Designing a nanobody against Halarchaeum thioredoxin

Target, thioredoxin from Halarchaeum: MAEREPDEIESLRAKRREDLIETAEAPSTPDDPVYVNSQSELEEAVGEYDVVLVDFYADWCGPCRMLEPVLESLATKTDAAVVKVDIEQNQPLATQYGVQGIPNVVVFANGEPVERVVGVRDEDYYANLVSEAGR

Starting nanobody: DVQLVESGGGLVQPGGSLRLSCAASGDAFGIIKMGWYRQAPGKQRELVATIPRNVPNQYADSVKGRFTISRDNAKNTVYLQMNSLRPEDTAVYYCNAYRERDPYGHDFYWGQGTLVTVSS

Structure prediction before any mutation:
């Protein structure tokens, strides 16, 4: 079985972006983060968009602040929506998703959690996860 | 790992007082914030008080003026002095702690909880 070439992978990514553009007038993802404060709000948000990055954070958390511009950039440069959950106000949600440290980003694809990132990573790390989740 | 052990819960009459303790042990170096949450029957866990390293303590509106959080840094222990207790303060009280893991993240830990019952 032949191995897939890097150019082939890039072509598949380009085709997916082209297909999204050709569907025309599909709602774009929000440029700004969406803040949720309940299970039902979270379920609605992760179900509305194909790929969602859910950021579990706290206001006093320095690394969480380092992550903010990264996620804002991803929200504008990719099809991912960014959702934010304050863990001090939403302990049941943090517990439900097994959050034991912050920042904690859970990647959702089509309403289901598919990846978890603990701690701050660079933008390319998240961008790759968004691309993989969108396939 | 960090272990948190709460103590001091019990049965008390309205208007009474209790003092809760939460001792952190194990790999407790780097704890930067501790606090208390509570969960009443049939309700969600809610923040009661926090004692962060570099900013003022914070309290839920429902306990301001009645509860005081304090810290003994040498023992990695946090206390919650609860005065003028009311039946609505009945809950399991949980201690938590946030520990600096590295410049890119914090871990946090929970205790097992201690029951406070306020009834006449």
């Amino acid at each position: 079985m032949a191995e897939r070439e890097p150019d082939e992978i890039e072509s598949l990514r380009a085709k997916r972006r082209e297909d999204l553009i050709e569907t025309a007038e599909a709602p774009s993802t929000p440029d700004d983060p969406v803040y949720v404060n309940s299970q039902s709000e979270l379920e609605e948000a992760v179900g509305e968009y194909d790929v969602v990055l859910v950021d579990f954070y706290a206001d006093w958390c320095g690394p969480c602040r380092m992550l903010e511009p990264v996620l804002e950039s991803l929200a504008t440069k990719t099809d991912a929506a960014v959702v934010k959950v304050d863990i001090e106000q939403n302990q049941p949600l943090a517990t439900q998703y097994g959050v034991q440290g912050i920042p904690n980003v859970v990647v959702f694809a089509n309403g289901e959690p598919v990846e978890r990132v603990v701690g701050v990573r660079d933008e390319d790390y998240y961008a790759n996860l968004v691309s993989e989740a969108g396939r | 790992d960090v272990q948190l052990v709460e103590s001091g819960g019990g049965l008390v009459q309205p208007g009474g007082s209790l003092r809760l303790s939460c001792a952190a042990s194990g790999d407790a170096f780097g704890i930067i914030k501790m606090g208390w949450y509570r969960q009443a029957p049939g309700k969600q866990r809610e923040l009661v008080a926090t004692i962060p390293r570099n900013v003022p303590n914070q309290y839920a509106d429902s306990v301001k003026g009645r509860f005081t959080i304090s810290r003994d840094n040498a023992k990695n222990t946090v206390y919650l002095q609860m005065n003028s207790l009311r039946p609505e303060d009945t809950a399991v009280y949980y201690c938590n702690a946030y520990r600096e893991r590295d410049p890119y993240g914090h871990d946090f830990y929970w205790g097992q909880g201690t029951l406070v019952t306020v009834s006449s």

The target site spans Trp60, Cys61, Pro63 and Met66, a stretch from Ile87 to Pro92, and two segments around Ile102 and Val120. The binder's CDR3 loop covers much of it, while its Lys33 and Tyr37 engage target Glu88. Numbering is sequential along each chain, not by an antibody scheme.

All structures and outcomes here are computed, and none is measured. Each mutant is made from, and compared with, the best design so far, called the reference.

1. Does the Lys33→Met, Tyr98→Trp mutant bind more tightly or more loosely than the reference? Prediction: far more loosely. Binder Lys33 forms a salt bridge with target Glu88, and Tyr98 rests against target Trp60, Ile87 and Ile102. The mutant cannot be placed reliably. Neutral methionine cannot keep the salt bridge, which may contribute.

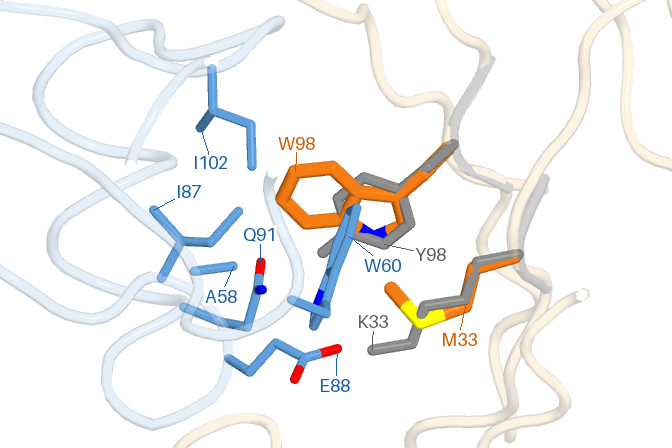
Lys33→Met and Tyr98→Trp, laid onto the earlier pose near target Trp60, Glu88 and Ile102, with old side chains gray, new ones orange and target residues blue. These views use one predicted model apiece and draw its polar contacts as dashes; some don't hold up in repeat predictions, and the text doesn't count them.

2. What is the expected effect of Arg101→Val with Asp107→Glu? Prediction: diminished binding. Binder Arg101 only grazes target Val118 and Gly119, and Asp107 grazes target Gln100 and Gly101. Such light contacts do not explain the loss, and the mutant's pose is uncertain.

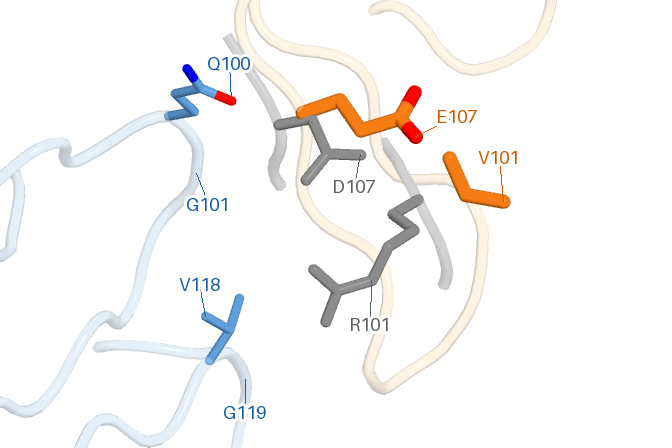
Arg101→Val and Asp107→Glu near target Gln100, Gly101, Val118 and Gly119.

3. Would Tyr98→Phe with Asp107→Ser strengthen the grip? Prediction: no, it weakens. The binder loses a hydroxyl beside target Trp60, Ile87 and Ile102, and a charge near target Gln100. Without a dependable pose, the cause stays open.

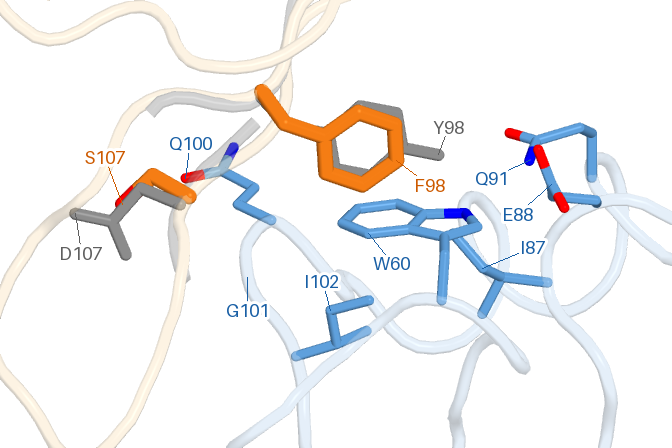
Tyr98→Phe and Asp107→Ser near target Trp60, Ile87, Gln100 and Ile102.

4. Keep, cut or indifferent on Ile32→Arg with Tyr98→Thr? Prediction: cut; binding worsens greatly. Binder Ile32, in CDR1, only brushes target Trp60. No reliable pose emerges, but threonine is probably too small to cover the hydrophobic patch that Tyr98 does.

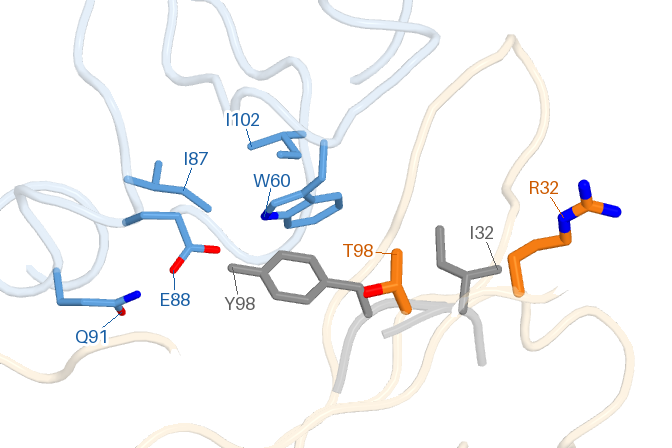
Ile32→Arg and Tyr98→Thr near target Trp60, Ile87 and Ile102.

5. Is binding up, down or flat after Ile32→Phe with Tyr98→Trp? Prediction: far down. Both mutations add aromatic bulk beside target Trp60. Crowding is conceivable, but the pose is too uncertain to tell.

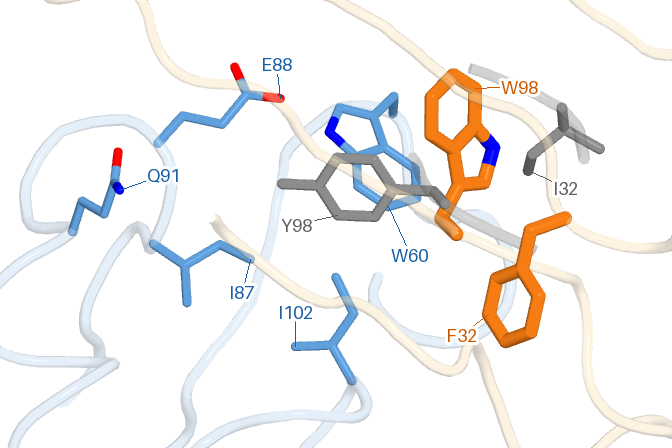
Ile32→Phe and Tyr98→Trp near target Trp60, Ile87 and Ile102.

6. Is binding tighter or looser with Tyr98→Trp and His106→Leu? Prediction: far tighter, and this becomes the reference. Binder Trp98 keeps tyrosine's partners. Leu106, like histidine, lies against target Trp60, Cys61 and Pro63 and hydrogen-bonds backbone to backbone with target Ile102. Leucine plausibly suits this nonpolar surface better. Trp98 also appears in mutants 1 and 5, so its value may depend on the accompanying mutation.

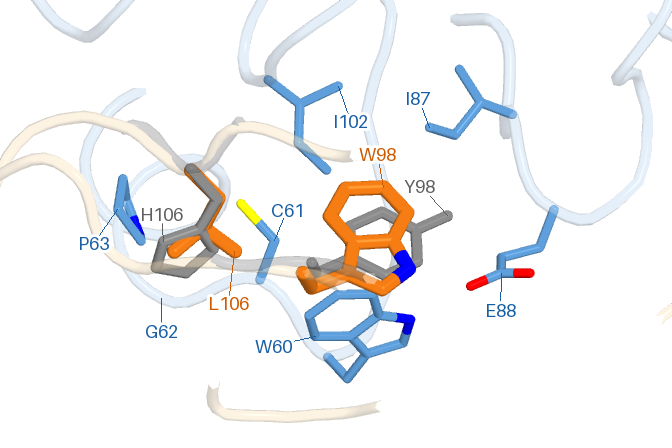
Tyr98→Trp and His106→Leu near target Trp60, Cys61, Pro63 and Ile102.

7. What effect is expected from Gly105→Leu with Leu106→Phe? Prediction: greatly diminished binding. Binder Gly105 merely skims the target, whereas Leu105 reaches its Gly101, Ile102 and Val118. Phe106 keeps the backbone bond but loses target Cys61, so the rigid ring may fit less well than leucine.

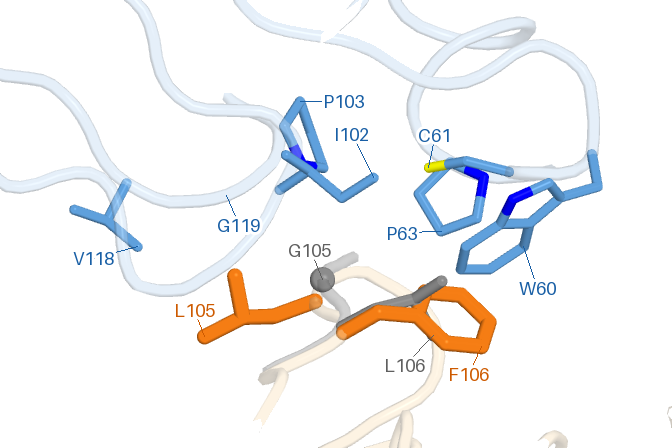
Gly105→Leu and Leu106→Phe near target Cys61, Pro63, Ile102 and Val118.

8. Would Ile32→Leu with Gly105→Asp strengthen the grip? Prediction: no, it weakens sharply. Binder Ile32 has no lasting target contact in this reference, while Gly105 sits by target Pro63, Ile102 and Pro103. The mutant's placement is uncertain, but a charge among these nonpolar residues is likely costly.

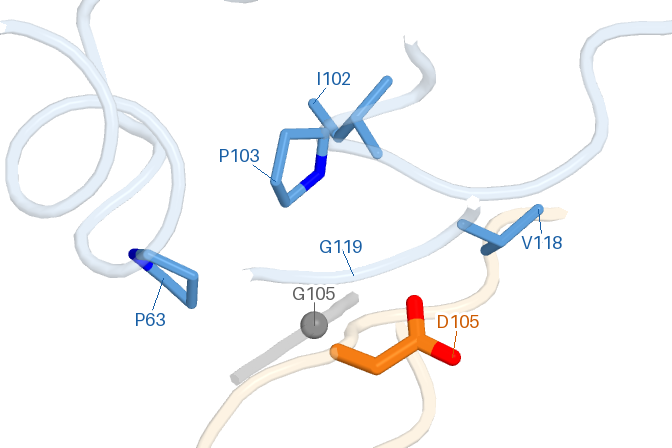
Gly105→Asp near target Pro63, Ile102 and Pro103.

9. Keep, cut or indifferent on Gly105→Leu with Phe108→Gly? Prediction: keep; binding improves greatly, making this the reference. Binder Leu105 covers target Gly101, Ile102, Val118 and Gly119. Gly108 gives up phenylalanine's packing on target Ile87 and Val99 through Gly101, but retains the backbone bond to Gln100. The pose shifts, bringing binder Pro52 and Val55, in CDR2, onto target Trp60, and binder Trp98 onto target Gln100. Removing the ring may let the binder settle, though neither mutation is tested alone.

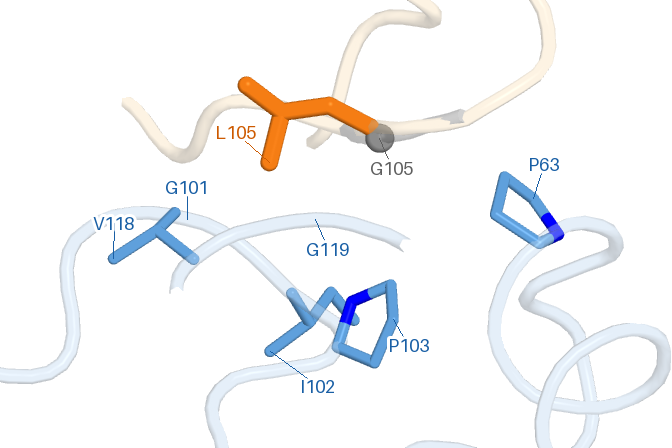
Gly105→Leu near target Gly101, Ile102, Val118 and Gly119.

10. Up, down or flat after Leu106→Val with Gly108→Glu? Prediction: far down. The shorter binder Val106 no longer reaches target Trp60, while Glu108 adds packing on target Gln100. The binder's framework also loses the Tyr37 hydrogen bond to target Glu88 and the Gln44 contact with target Pro92, suggesting a wider disturbance.

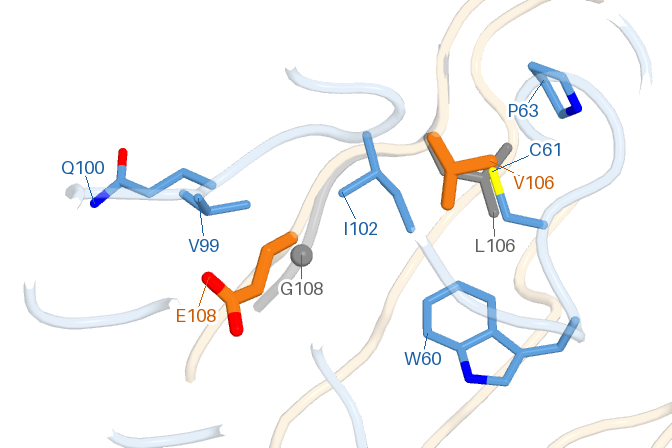
Leu106→Val and Gly108→Glu near target Trp60, Pro63 and Gln100.

11. Does the Asp102→Gly, Leu106→Phe mutant bind more tightly or more loosely? Prediction: more loosely. Binder position 102 loses a faint contact with target Pro63, and Phe106 keeps leucine's partners. Packing grows around target Glu88, but binder Tyr104 loses its backbone bond to target Val120, and Leu105 leaves target Gly119. The ring or the flexible glycine may unsettle the loop.

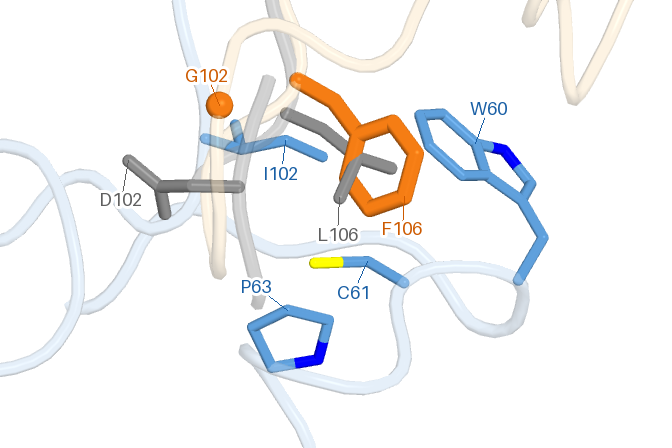
Asp102→Gly and Leu106→Phe near target Trp60, Cys61 and Pro63.

12. What is the expected effect of Val55→Arg with Gln58→Arg? Prediction: essentially none, so the reference stays. Binder Arg55 keeps valine's contact with target Trp60 and hydrogen-bonds to the target's Asp59 backbone. Arg58 turns a glancing contact into a salt bridge with target Glu88. Repulsion between binder Arg55 and target Arg65 may offset these gains.

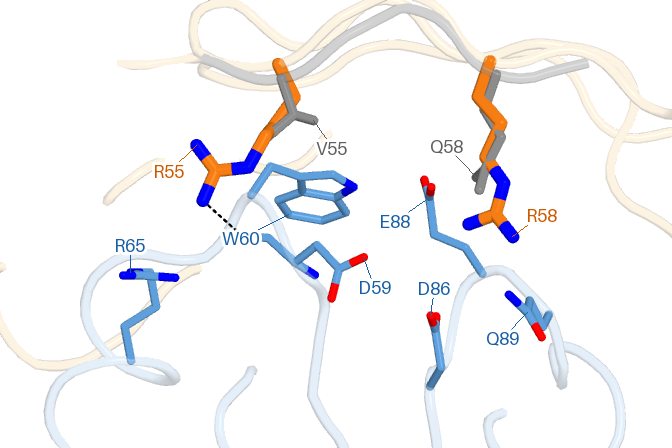
Val55→Arg and Gln58→Arg near target Asp59, Trp60, Arg65 and Glu88.

13. Would Gln58→Arg with Glu100→Ala strengthen the grip? Prediction: no, it stays roughly level, and neither is kept. Binder Arg58 pairs with target Asp86 and Glu88, but binder Tyr37 loses its bond to Glu88. Binder position 100 has no lasting contact either way. Exposed salt bridges may barely repay the water they displace.

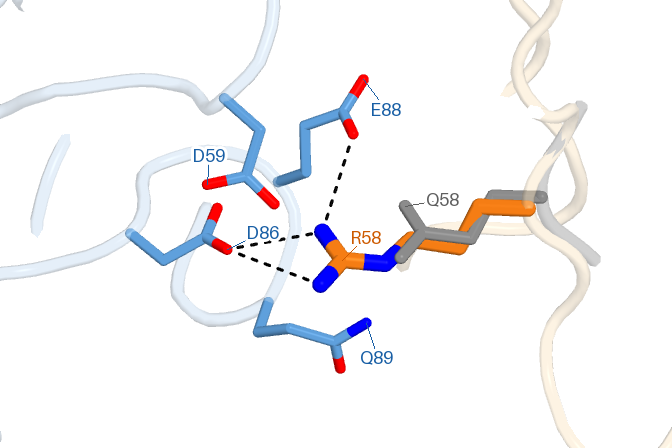
Gln58→Arg near target Asp86, Glu88 and Gln89.

14. Keep, cut or indifferent on Asp102→Tyr with Leu105→Ala? Prediction: indifferent; binding is flat and the reference stays. Binder Tyr102 finds no stable partner, and Ala105 only skims the target where leucine lay against Ile102 and Val118. Leucine's packing therefore seems dispensable, at least in this pairing.

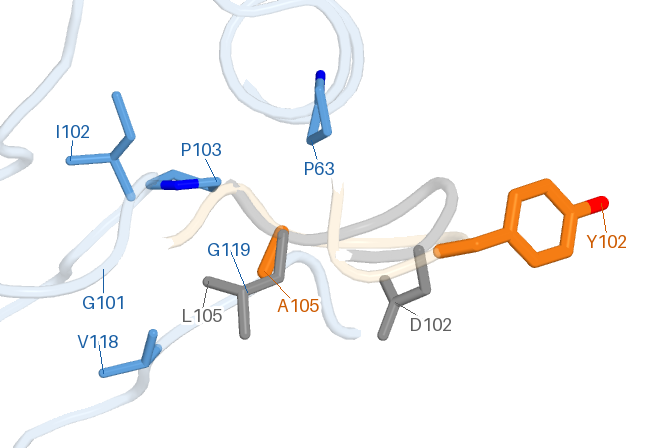
Asp102→Tyr and Leu105→Ala near target Pro63, Ile102 and Val118.

15. Up, down or flat after Trp98→Val with Asp102→Tyr? Prediction: far down. Binder Val98 retains target Trp60 but loses Ile87 and Gln100 through Ile102, and binder Tyr104 loses its backbone bond to target Val120. Since mutant 14 tolerates Tyr102, the missing tryptophan ring is the likelier cause.

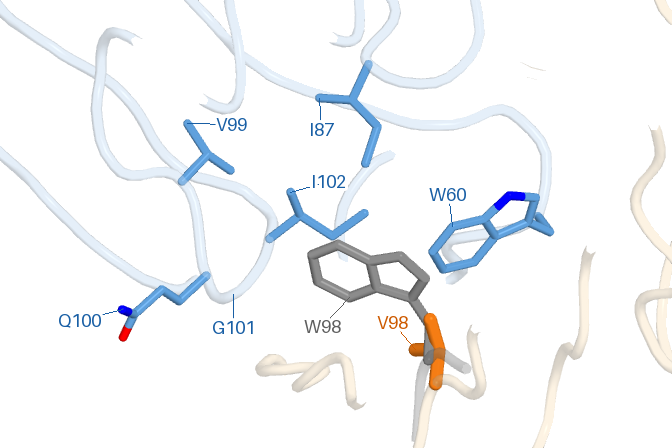
Trp98→Val near target Trp60, Ile87, Gln100 and Ile102.

16. Is binding tighter or looser with Tyr104→Phe and Leu105→Ile? Prediction: neither; it is about the same, and the reference stands. Binder Phe104 preserves the packing on target Met66 and Val120 and the backbone bond, so the hydroxyl appears unnecessary. Ile105 keeps target Val118 and Gly119 but releases Gly101 and Ile102.

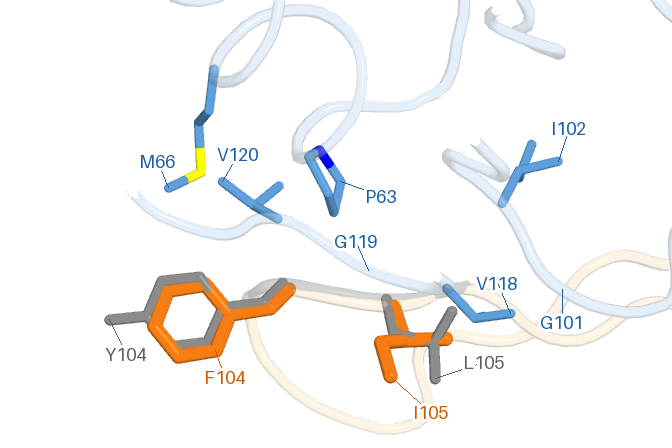
Tyr104→Phe and Leu105→Ile near target Met66, Val118 and Val120.

17. What effect is expected from Pro52→Gly with Trp98→Phe? Prediction: diminished binding. Binder Gly52 and Val55 both come away from target Trp60. The smaller Phe98 misses target Gln100 and Gly101, and binder Tyr37 loses its bond to target Glu88. Thinner coverage at both mutated positions could explain the decline.

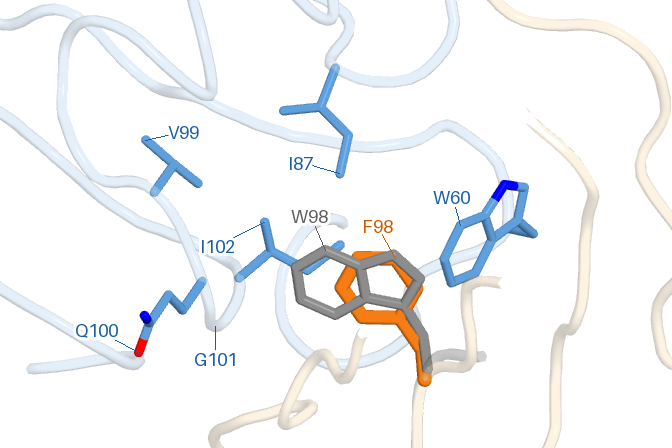
Trp98→Phe near target Trp60, Ile87, Gln100 and Gly101.

18. Would Asp102→Leu with Tyr104→Asn strengthen the grip? Prediction: no, it weakens. Binder Leu102 makes no lasting contact. Asn104 keeps the backbone bond to target Val120 and adds a hydrogen bond there, but loses target Met66. That bond apparently cannot replace an aromatic ring on this nonpolar patch.

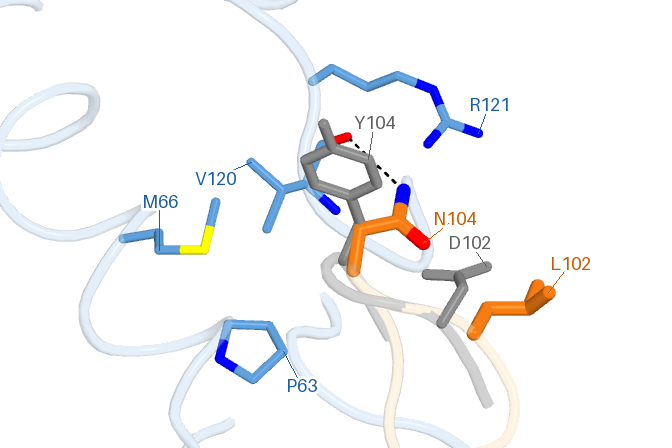
Asp102→Leu and Tyr104→Asn near target Pro63, Met66 and Val120.

The best design is mutant 9, carrying Tyr98→Trp, Gly105→Leu, His106→Leu and Phe108→Gly. It is predicted to bind far better than the start, with a confidently modelled interface.

Final nanobody: DVQLVESGGGLVQPGGSLRLSCAASGDAFGIIKMGWYRQAPGKQRELVATIPRNVPNQYADSVKGRFTISRDNAKNTVYLQMNSLRPEDTAVYYCNAWRERDPYLLDGYWGQGTLVTVSS

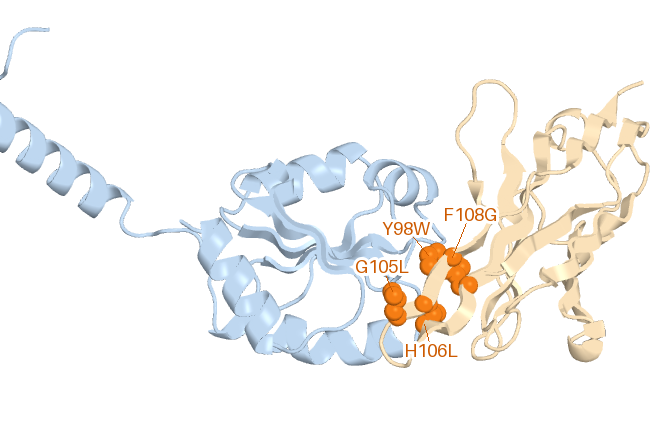
The final complex, with the target pale blue, the binder pale orange and side chains that differ from the start as orange spheres.

What does this target want from a binder? The predictions favor nonpolar coverage of its Trp60 and Ile102, with CDR3 backbone bonds to its Gln100, Ile102 and Val120. On the binder, that means tryptophan at 98 together with leucine at 106, and an aromatic ring at 104 against target Met66. Position 105 accepts leucine, isoleucine or alanine, and glycine at 108 does well alongside Leu105. Binder Pro52 and Val55 help enclose target Trp60, while Lys33 and Tyr37 hold target Glu88.

Because mutations come in pairs, individual effects remain inferences. With that caution, the predictions argue against small side chains at binder position 98, phenylalanine or valine at 106, aspartate at 105, glutamate at 108 and asparagine at 104. Extra salt bridges from CDR2 bring no predicted gain.